# Editing an antibody against a Microviridae protein

Our target is a nonstructural protein from the Microviridae, a family of small DNA bacteriophages, and we may be looking at just one domain of it. The site spans a helix, several strands and the loops between them.

The target sequence: MIYNFYSVRDQLVGFMTPVLEVNDSVAVRNFTHAVKNKDSLMYSHSKYYDLYRIGVFDSDTGKIDSVLPDLICSGSSVLIDKE

The starting antibody Fv: VH: QVQLPESGPRLVKPSETLSLTCSVSGESIIAGDNIWTWIRQHPGKGLEWIGNILGEYATYYSPSLKTRLTISIDTSKNQFYLRLNSATAADTAVYYCARQGSLKNSRGRQFYRMDVWGQGTTVTVSS VL: DIVMTQSPLSLPVTPGEPASISCRSSQSFVYSDDDNRLDWYLQKPGQSPQLLIYLVSNRFSGVPDRFSGSGSGTYFTLKISRVEAEDVGVYYCMQSQQPPYTFGQGTKVEIK

Modelled complex:
Amino acid sequence: MIYNFYSVRDQLVGFMTPVLEVNDSVAVRNFTHAVKNKDSLMYSHSKYYDLYRIGVFDSDTGKIDSVLPDLICSGSSVLIDKE
Amino acid sequence: QVQLPESGPRLVKPSETLSLTCSVSGESIIAGDNIWTWIRQHPGKGLEWIGNILGEYATYYSPSLKTRLTISIDTSKNQFYLRLNSATAADTAVYYCARQGSLKNSRGRQFYRMDVWGQGTTVTVSS
Amino acid sequence: DIVMTQSPLSLPVTPGEPASISCRSSQSFVYSDDDNRLDWYLQKPGQSPQLLIYLVSNRFSGVPDRFSGSGSGTYFTLKISRVEAEDVGVYYCMQSQQPPYTFGQGTKVEIK
């Protein structure tokens, strides 16, 4: 099965520890959930955090292939829930 | 087959809001890994990307329209929407909705392309 | 913004002869060492656009093999090996390398 590596880039620090997700939709859902977390630094400073796709992982072979970082979702583009 | 009919008023007065609906039929708007997109075409001119929406999570807008533009989605109705405030005659165009369908290349890398288009709807902004 | 410039803007052709359309970008896609995100669309008279070629050279499902795409960096080409009457319309290149996504001006292909 083919997974993507995703990493949040902190513009002041660099790329954070990557995670595996099956597709962009799952990665964006999880990233936007973190941005909406009022207790997190991503909430108060969302413009500094961007979600990138940075690689591919084949779970059948164990092969990892890096890609040039592809911007998937910026913190400033996150839709804010309305109550 | 997936179809994307556009709907909404064909005549909009200047300064009012241009509002369009794209109804997705033949698949669930939340199923799969798709991006939902608005494109327009001015009379006698080429195509212009307006913006897109990724699920219920994030939007991207053309910088020239960003201050007036809202794209939204209603997953329960299987629809996504375009709102363009403060319409002017320069907004007169044919508006298309499109699906940016996901694919993986031979190396497993993920990409998108507009593989399904609506039929287009003409919106005229005049008094 | 990446500006996409097509040439020619008008292309009268004789059926059975080849046609070639070029598309140049104002910025190189060199930053990406992946497939260049350059697509080609055809808008036949009175119709919505339809996808022909994605990622420079891949034909979309149902597109005849007389259509081919090539190029890299800043210069891309769509070729029709033998033009048929059904191929008339306006051809657009589009980049999705970085937002805002942008189209070329269009190349009108018509039978002379």

Numbering runs sequentially along each chain, rather than following an antibody scheme. All structures and outcomes here are computed, with nothing measured in the lab.

At the outset, heavy CDR-H1 and CDR-H2 meet the target helix around S25 and V28. Heavy CDR-H3 reaches target I2, D24, R53 and D65, while light CDR-L1 sits by target L68 and D70. This design is our first baseline.

## 1. Heavy position 107

We begin in CDR-H3, with R to K at heavy position 107. Predicted binding is unchanged. The arginine only grazes target V56 and D65, and the lysine just brushes V56, so there seems little to lose. We keep R107.

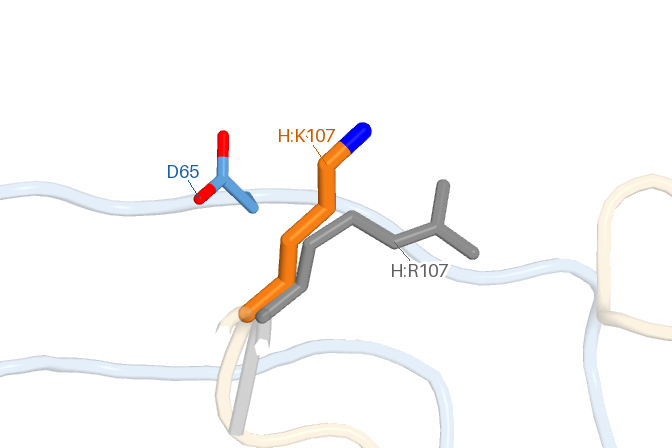
R to K at heavy position 107 beside target D65, with the old side chain gray, the new one orange and the target blue. The close-ups each come from a single predicted structure, whose polar contacts are dashed; only those that persist from model to model count as bonds in the text.

## 2. Heavy position 110

The thing to know about Q to Y at heavy position 110 is that it greatly weakens the predicted interaction. This CDR-H3 glutamine hydrogen-bonds to target N4, lies against target R53 and bonds to it through its own backbone. Tyrosine yields no reliable pose, perhaps because its ring is too bulky. The baseline stands.

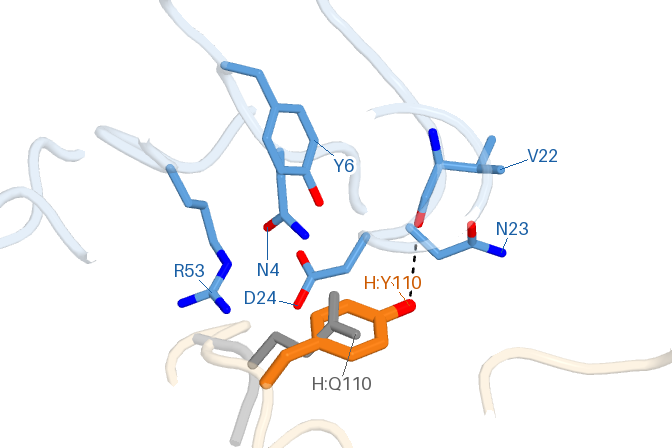
Q to Y at heavy position 110, among target N4, D24 and R53.

## 3. Heavy position 110

With Q to H at heavy position 110, we expect far weaker binding than the baseline. Again, no dependable pose emerges. Histidine can form hydrogen bonds, but a rigid ring may be unable to fit between target N4 and R53 as glutamine does. Q110 stays.

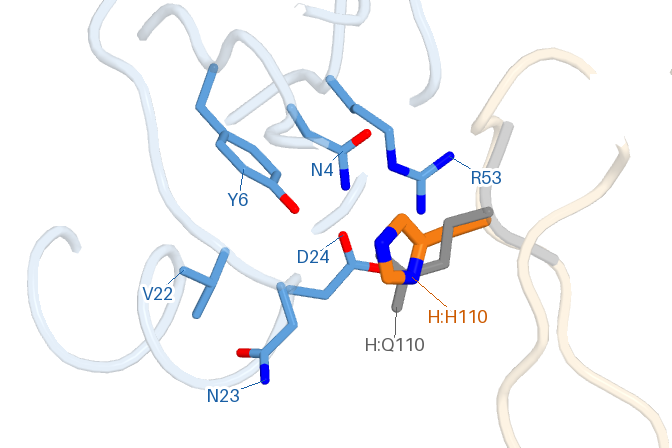
Q to H at heavy position 110, near target N4, D24 and R53.

## 4. Heavy position 110

Q to L at heavy position 110 makes the modelled antibody no more or less sticky. Leucine gives up the hydrogen bonds and rests against target D24 and R53. That suggests shape matters more than polarity here. With no gain, we keep glutamine.

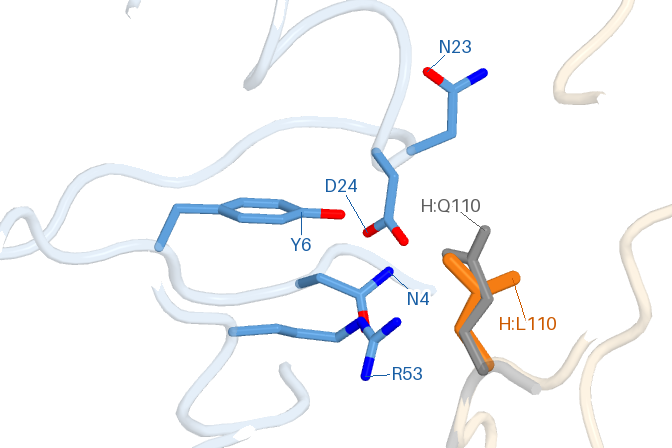
Q to L at heavy position 110, with target N4, D24 and R53.

## 5. Heavy position 57

By prediction, Y to D at heavy position 57 probably enhances recognition. The CDR-H2 tyrosine lies on target V28 and R29, with a backbone bond to target L79. Aspartate instead forms salt bridges with target K36 and K82, touches target T32 and V78, and bonds through its backbone to target S77.

Pairing an acid with two lysines plausibly helps. Neighbors shift too: heavy L54, E56 and A58 gain contacts, while heavy T59 leaves target L79. This becomes the baseline.

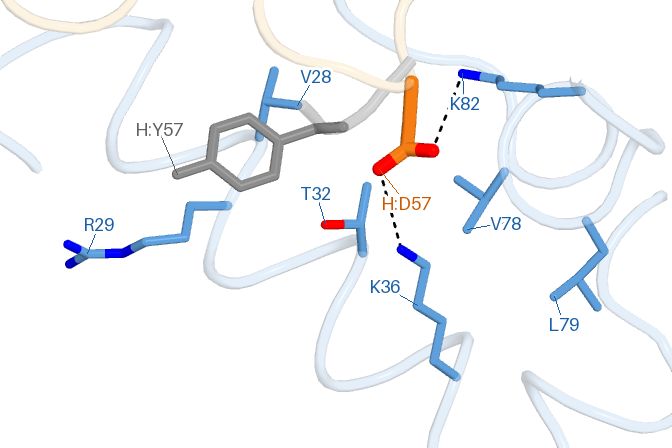
Y to D at heavy position 57, with target V28, R29, T32, K36 and K82.

## 6. Light position 37

After R to H at light position 37, computed binding falls sharply. This CDR-L1 arginine forms a salt bridge with target D70, despite sitting near the positive target R53. Histidine, shorter and mostly neutral, gives no trustworthy pose, so the bridge may outweigh the repulsion. We retain R37.

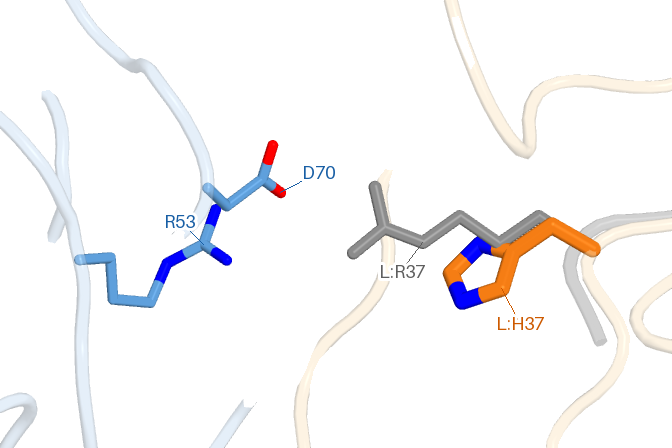
R to H at light position 37, laid onto the earlier pose beside target R53 and D70.

## 7. Heavy positions 32, 58 and 110, light position 37

This round combines G to H at heavy position 32, A to L at heavy 58, Q to N at heavy 110 and R to N at light 37. Together they greatly weaken the predicted interaction, and no convincing pose remains.

The first two add bulk where small residues sit near target S25, and against target V28 and C73. The others shorten side chains facing target R53 and D70. We cannot single out a cause, and we keep none of them.

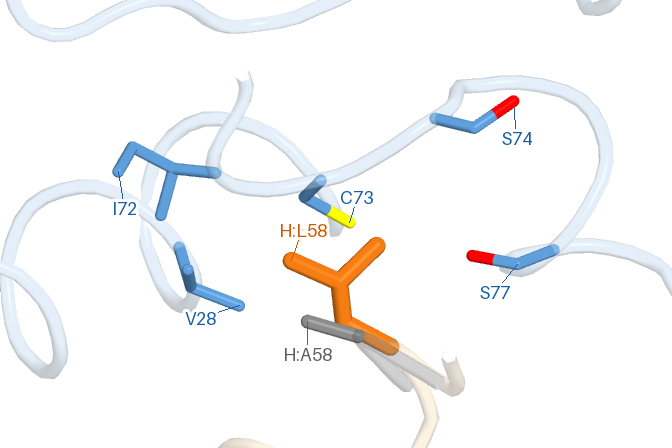
A to L at heavy position 58, laid onto the earlier pose near target V28, C73 and S77.

## 8. Heavy position 104

The variant with K to R at heavy position 104 should, by prediction, bind more strongly than the baseline. In CDR-H3, the lysine hydrogen-bonds to target N4. Arginine keeps that bond, adds another to the backbone of target V22, and leans on target I2. Its broad tip presumably serves several partners at once.

Nearby, heavy Q110 trades packing on target R53 for a bond to target N4. We carry R104 forward.

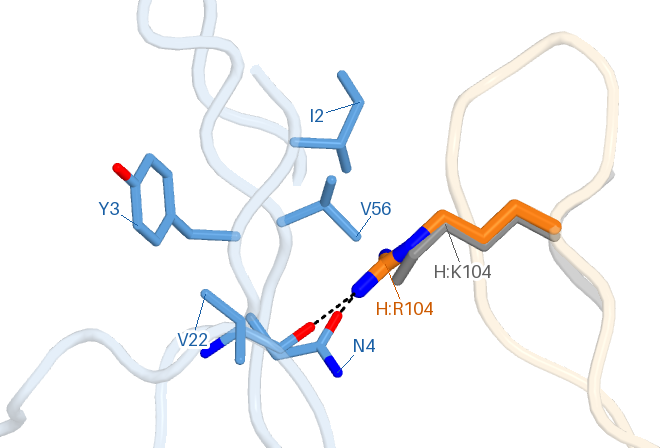
K to R at heavy position 104, among target I2, N4 and V22.

## 9. Heavy positions 35, 57, 100 and 109

Now the heavy chain takes I to Y at position 35, D to Y at 57, Q to G at 100 and R to Y at 109. The set makes the modelled antibody stickier.

Heavy I35 has no lasting contact, whereas Y35 lies against target D24 and hydrogen-bonds to it. Heavy Y57 returns to target V28 and R29, surrendering the salt bridge to target K36. Heavy Y109 exchanges a salt bridge with target D65 for packing across target V56, D65 and V67. Neither residue at heavy 100 holds a contact.

Broader aromatic packing may repay the lost charge pairs, but no single edit can take the credit. All four enter the baseline.

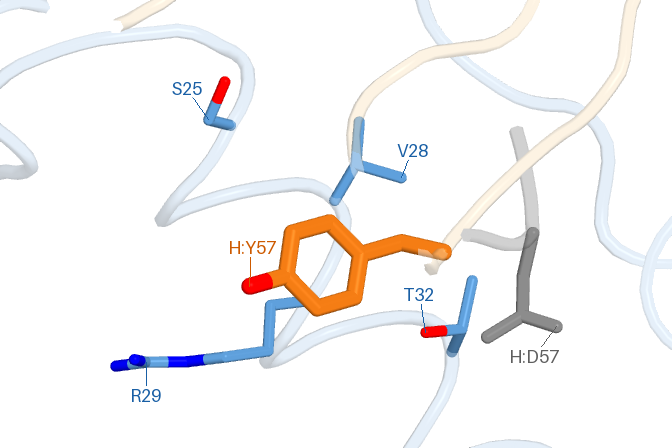
D to Y at heavy position 57, with the old binder laid onto the new pose near target V28, R29 and T32.

## 10. Heavy positions 35, 61 and 104, light position 37

Here we have Y to D at heavy position 35, Y to W at heavy 61, R to E at heavy 104 and R to Y at light 37. The prediction is severely impaired recognition, with no credible pose.

Heavy D35 would put an acid beside target D24, heavy E104 cannot donate arginine's hydrogen bonds, and light Y37 cannot form a salt bridge with target D70. Heavy Y61 has no stable contact to lose. Several causes are possible, and the baseline stands.

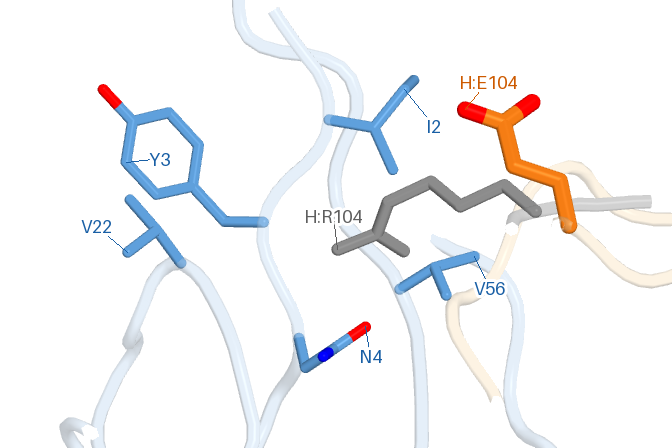
R to E at heavy position 104, laid onto the earlier pose near target I2, N4 and V22.

## 11. Heavy position 104

With R to K at heavy position 104, predicted binding drops. Lysine still reaches target I2 and the backbone of target V22, but loses target N4. As in round 8, it manages one hydrogen-bond partner where arginine holds both. We keep arginine.

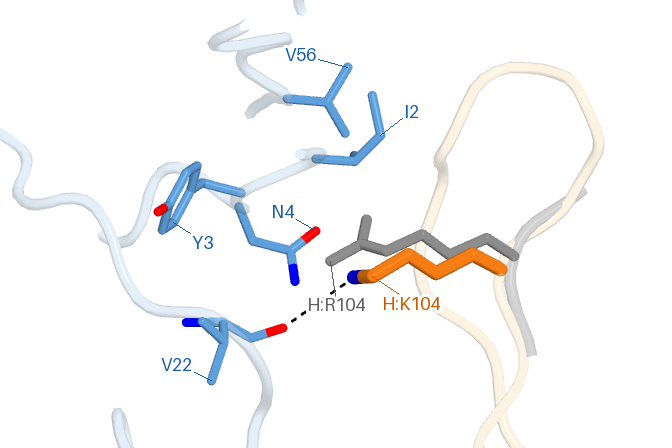
R to K at heavy position 104, beside target I2, N4 and V22.

## 12. Heavy position 61

Y to D at heavy position 61 leaves the computed interaction alone. Neither side chain at this CDR-H2 position engages the target consistently, which probably explains the tolerance. Y61 remains.

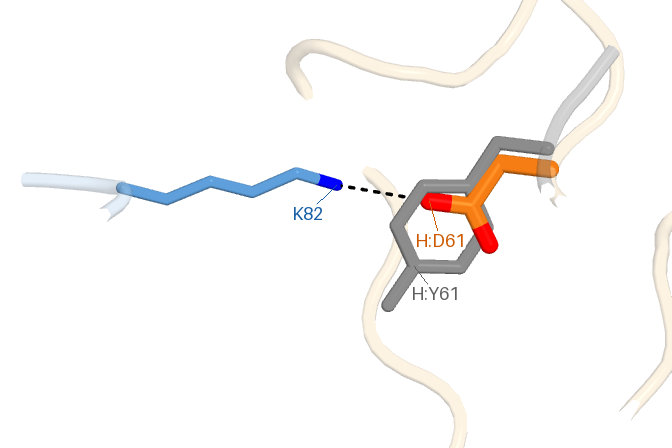
Y to D at heavy position 61, shown with target K82.

## 13. Heavy position 104

For R to N at heavy position 104, we expect much weaker binding than the baseline. Asparagine holds none of the contacts with target I2, N4 or V22, and heavy Q110 stops packing on target R53. It can donate hydrogen bonds, but is probably too short to deliver them. R104 stays.

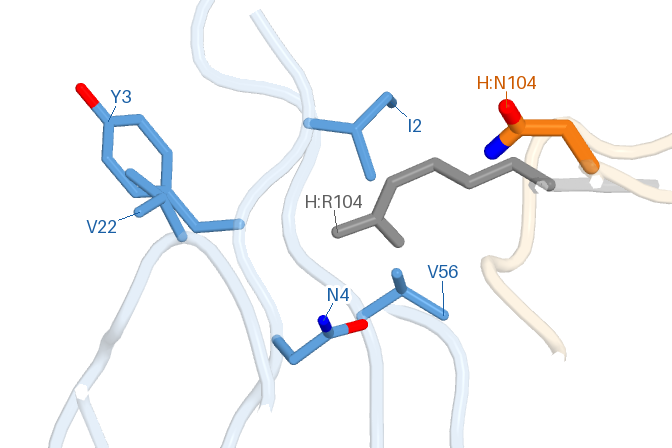
R to N at heavy position 104, with target I2, N4 and V22.

## 14. Heavy position 54

L to F at heavy position 54 makes the modelled antibody far less sticky. Both CDR-H2 residues sit against target D24, S25 and V28, so we must look around them. Heavy Y57 and A58 gain contacts, but heavy Y35 loses target D24 and heavy Q110 slips off target R53. The larger ring may be displacing the interface. We keep leucine.

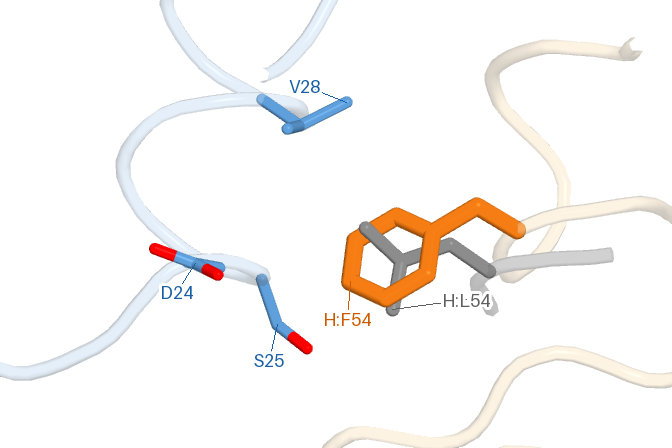
L to F at heavy position 54, against target D24, S25 and V28.

## 15. Heavy position 35

By prediction, Y to K at heavy position 35 probably impairs recognition. A lysine near target D24 sounds attractive, yet it makes no sustained contact to replace tyrosine's packing and hydrogen bond. Heavy D33 ends up near that same acid, heavy L54 loses target S25 and V28, and heavy Y57 shifts toward target T32 and K36. The tyrosine may help seat these loops, and it stays.

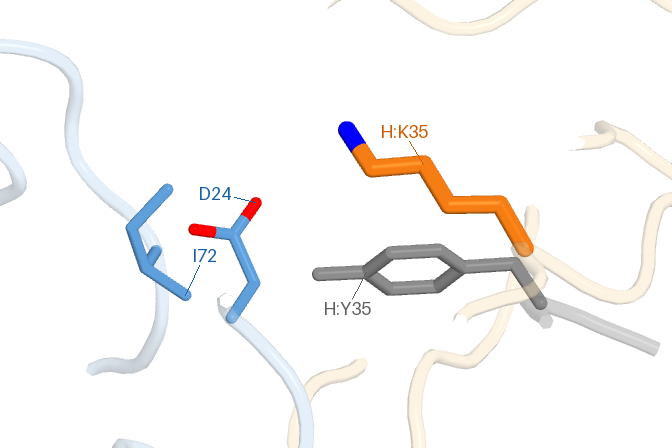
Y to K at heavy position 35, with target D24 and I72.

## 16. Light position 31

After Y to V at light position 31, predicted binding is about the same. The CDR-L1 tyrosine rests on target L68, which valine scarcely reaches. Light D33 gains a hydrogen bond to that residue's backbone, possibly compensating. The baseline is unchanged.

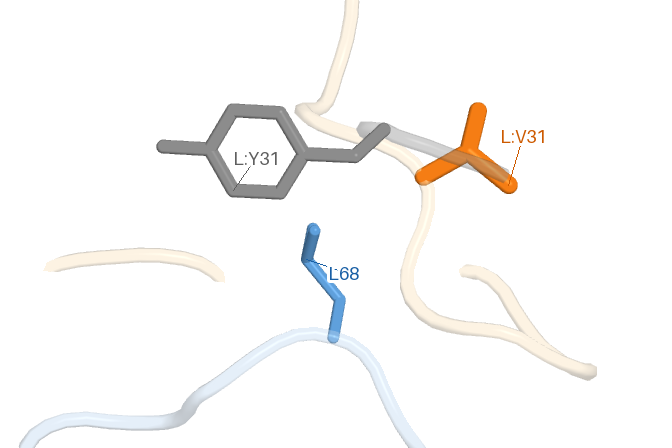
Y to V at light position 31, beside target L68.

## 17. Heavy position 112

Y to G at heavy position 112 greatly weakens the computed interaction. This CDR-H3 tyrosine lies against target D24 and hydrogen-bonds to its backbone. Glycine removes the side chain and may loosen the loop, and no reliable pose is found. We retain Y112.

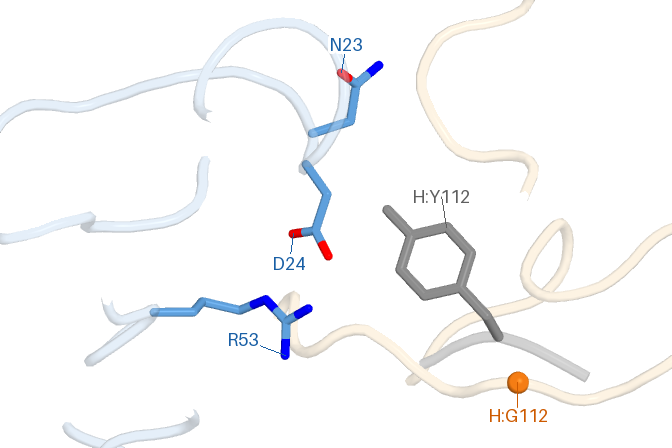
Y to G at heavy position 112, laid onto the earlier pose near target N23, D24 and R53.

## 18. Heavy position 109

With Y to F at heavy position 109, we expect binding on par with the baseline. Phenylalanine covers the same target V56, D65 and V67, so the hydroxyl appears dispensable. We stay with Y109.

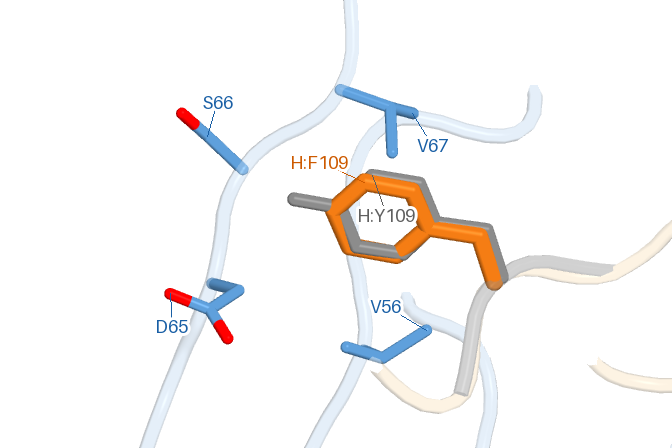
Y to F at heavy position 109, over target V56, D65 and V67.

## What this target wants

The best design comes from round 9. It differs from the start by heavy Y35, G100, R104 and Y109, with heavy 57 back at tyrosine. Its predicted binding is far better than the start's, though confidence in the modelled interface is only moderate.

The final sequence: VH: QVQLPESGPRLVKPSETLSLTCSVSGESIIAGDNYWTWIRQHPGKGLEWIGNILGEYATYYSPSLKTRLTISIDTSKNQFYLRLNSATAADTAVYYCARGGSLRNSRGYQFYRMDVWGQGTTVTVSS VL: DIVMTQSPLSLPVTPGEPASISCRSSQSFVYSDDDNRLDWYLQKPGQSPQLLIYLVSNRFSGVPDRFSGSGSGTYFTLKISRVEAEDVGVYYCMQSQQPPYTFGQGTKVEIK

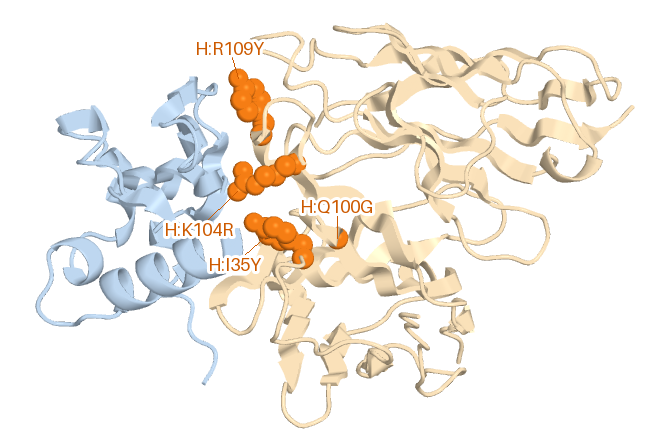
The whole final complex, with the target pale blue, the binder pale orange and side chains that differ from the start as orange spheres.

The predictions favor surrounding target D24 with tyrosines at heavy 35 and 112 and leucine at heavy 54. They favor arginine at heavy 104, long enough to join target I2, N4 and V22, and arginine at light 37, opposite target D70. Heavy 110 suits glutamine or leucine against target R53.

There is more freedom elsewhere. Heavy 109 accepts either tyrosine or phenylalanine over target V56 and V67. Heavy 57 can offer aspartate to the target's lysines or tyrosine to its helix, depending on the accompanying edits. Heavy 61, heavy 107 and light 31 tolerate the single edits tried.

The predictions argue against rings at heavy 110 or 54, shorter side chains at heavy 104, histidine at light 37, and giving up either tyrosine beside target D24.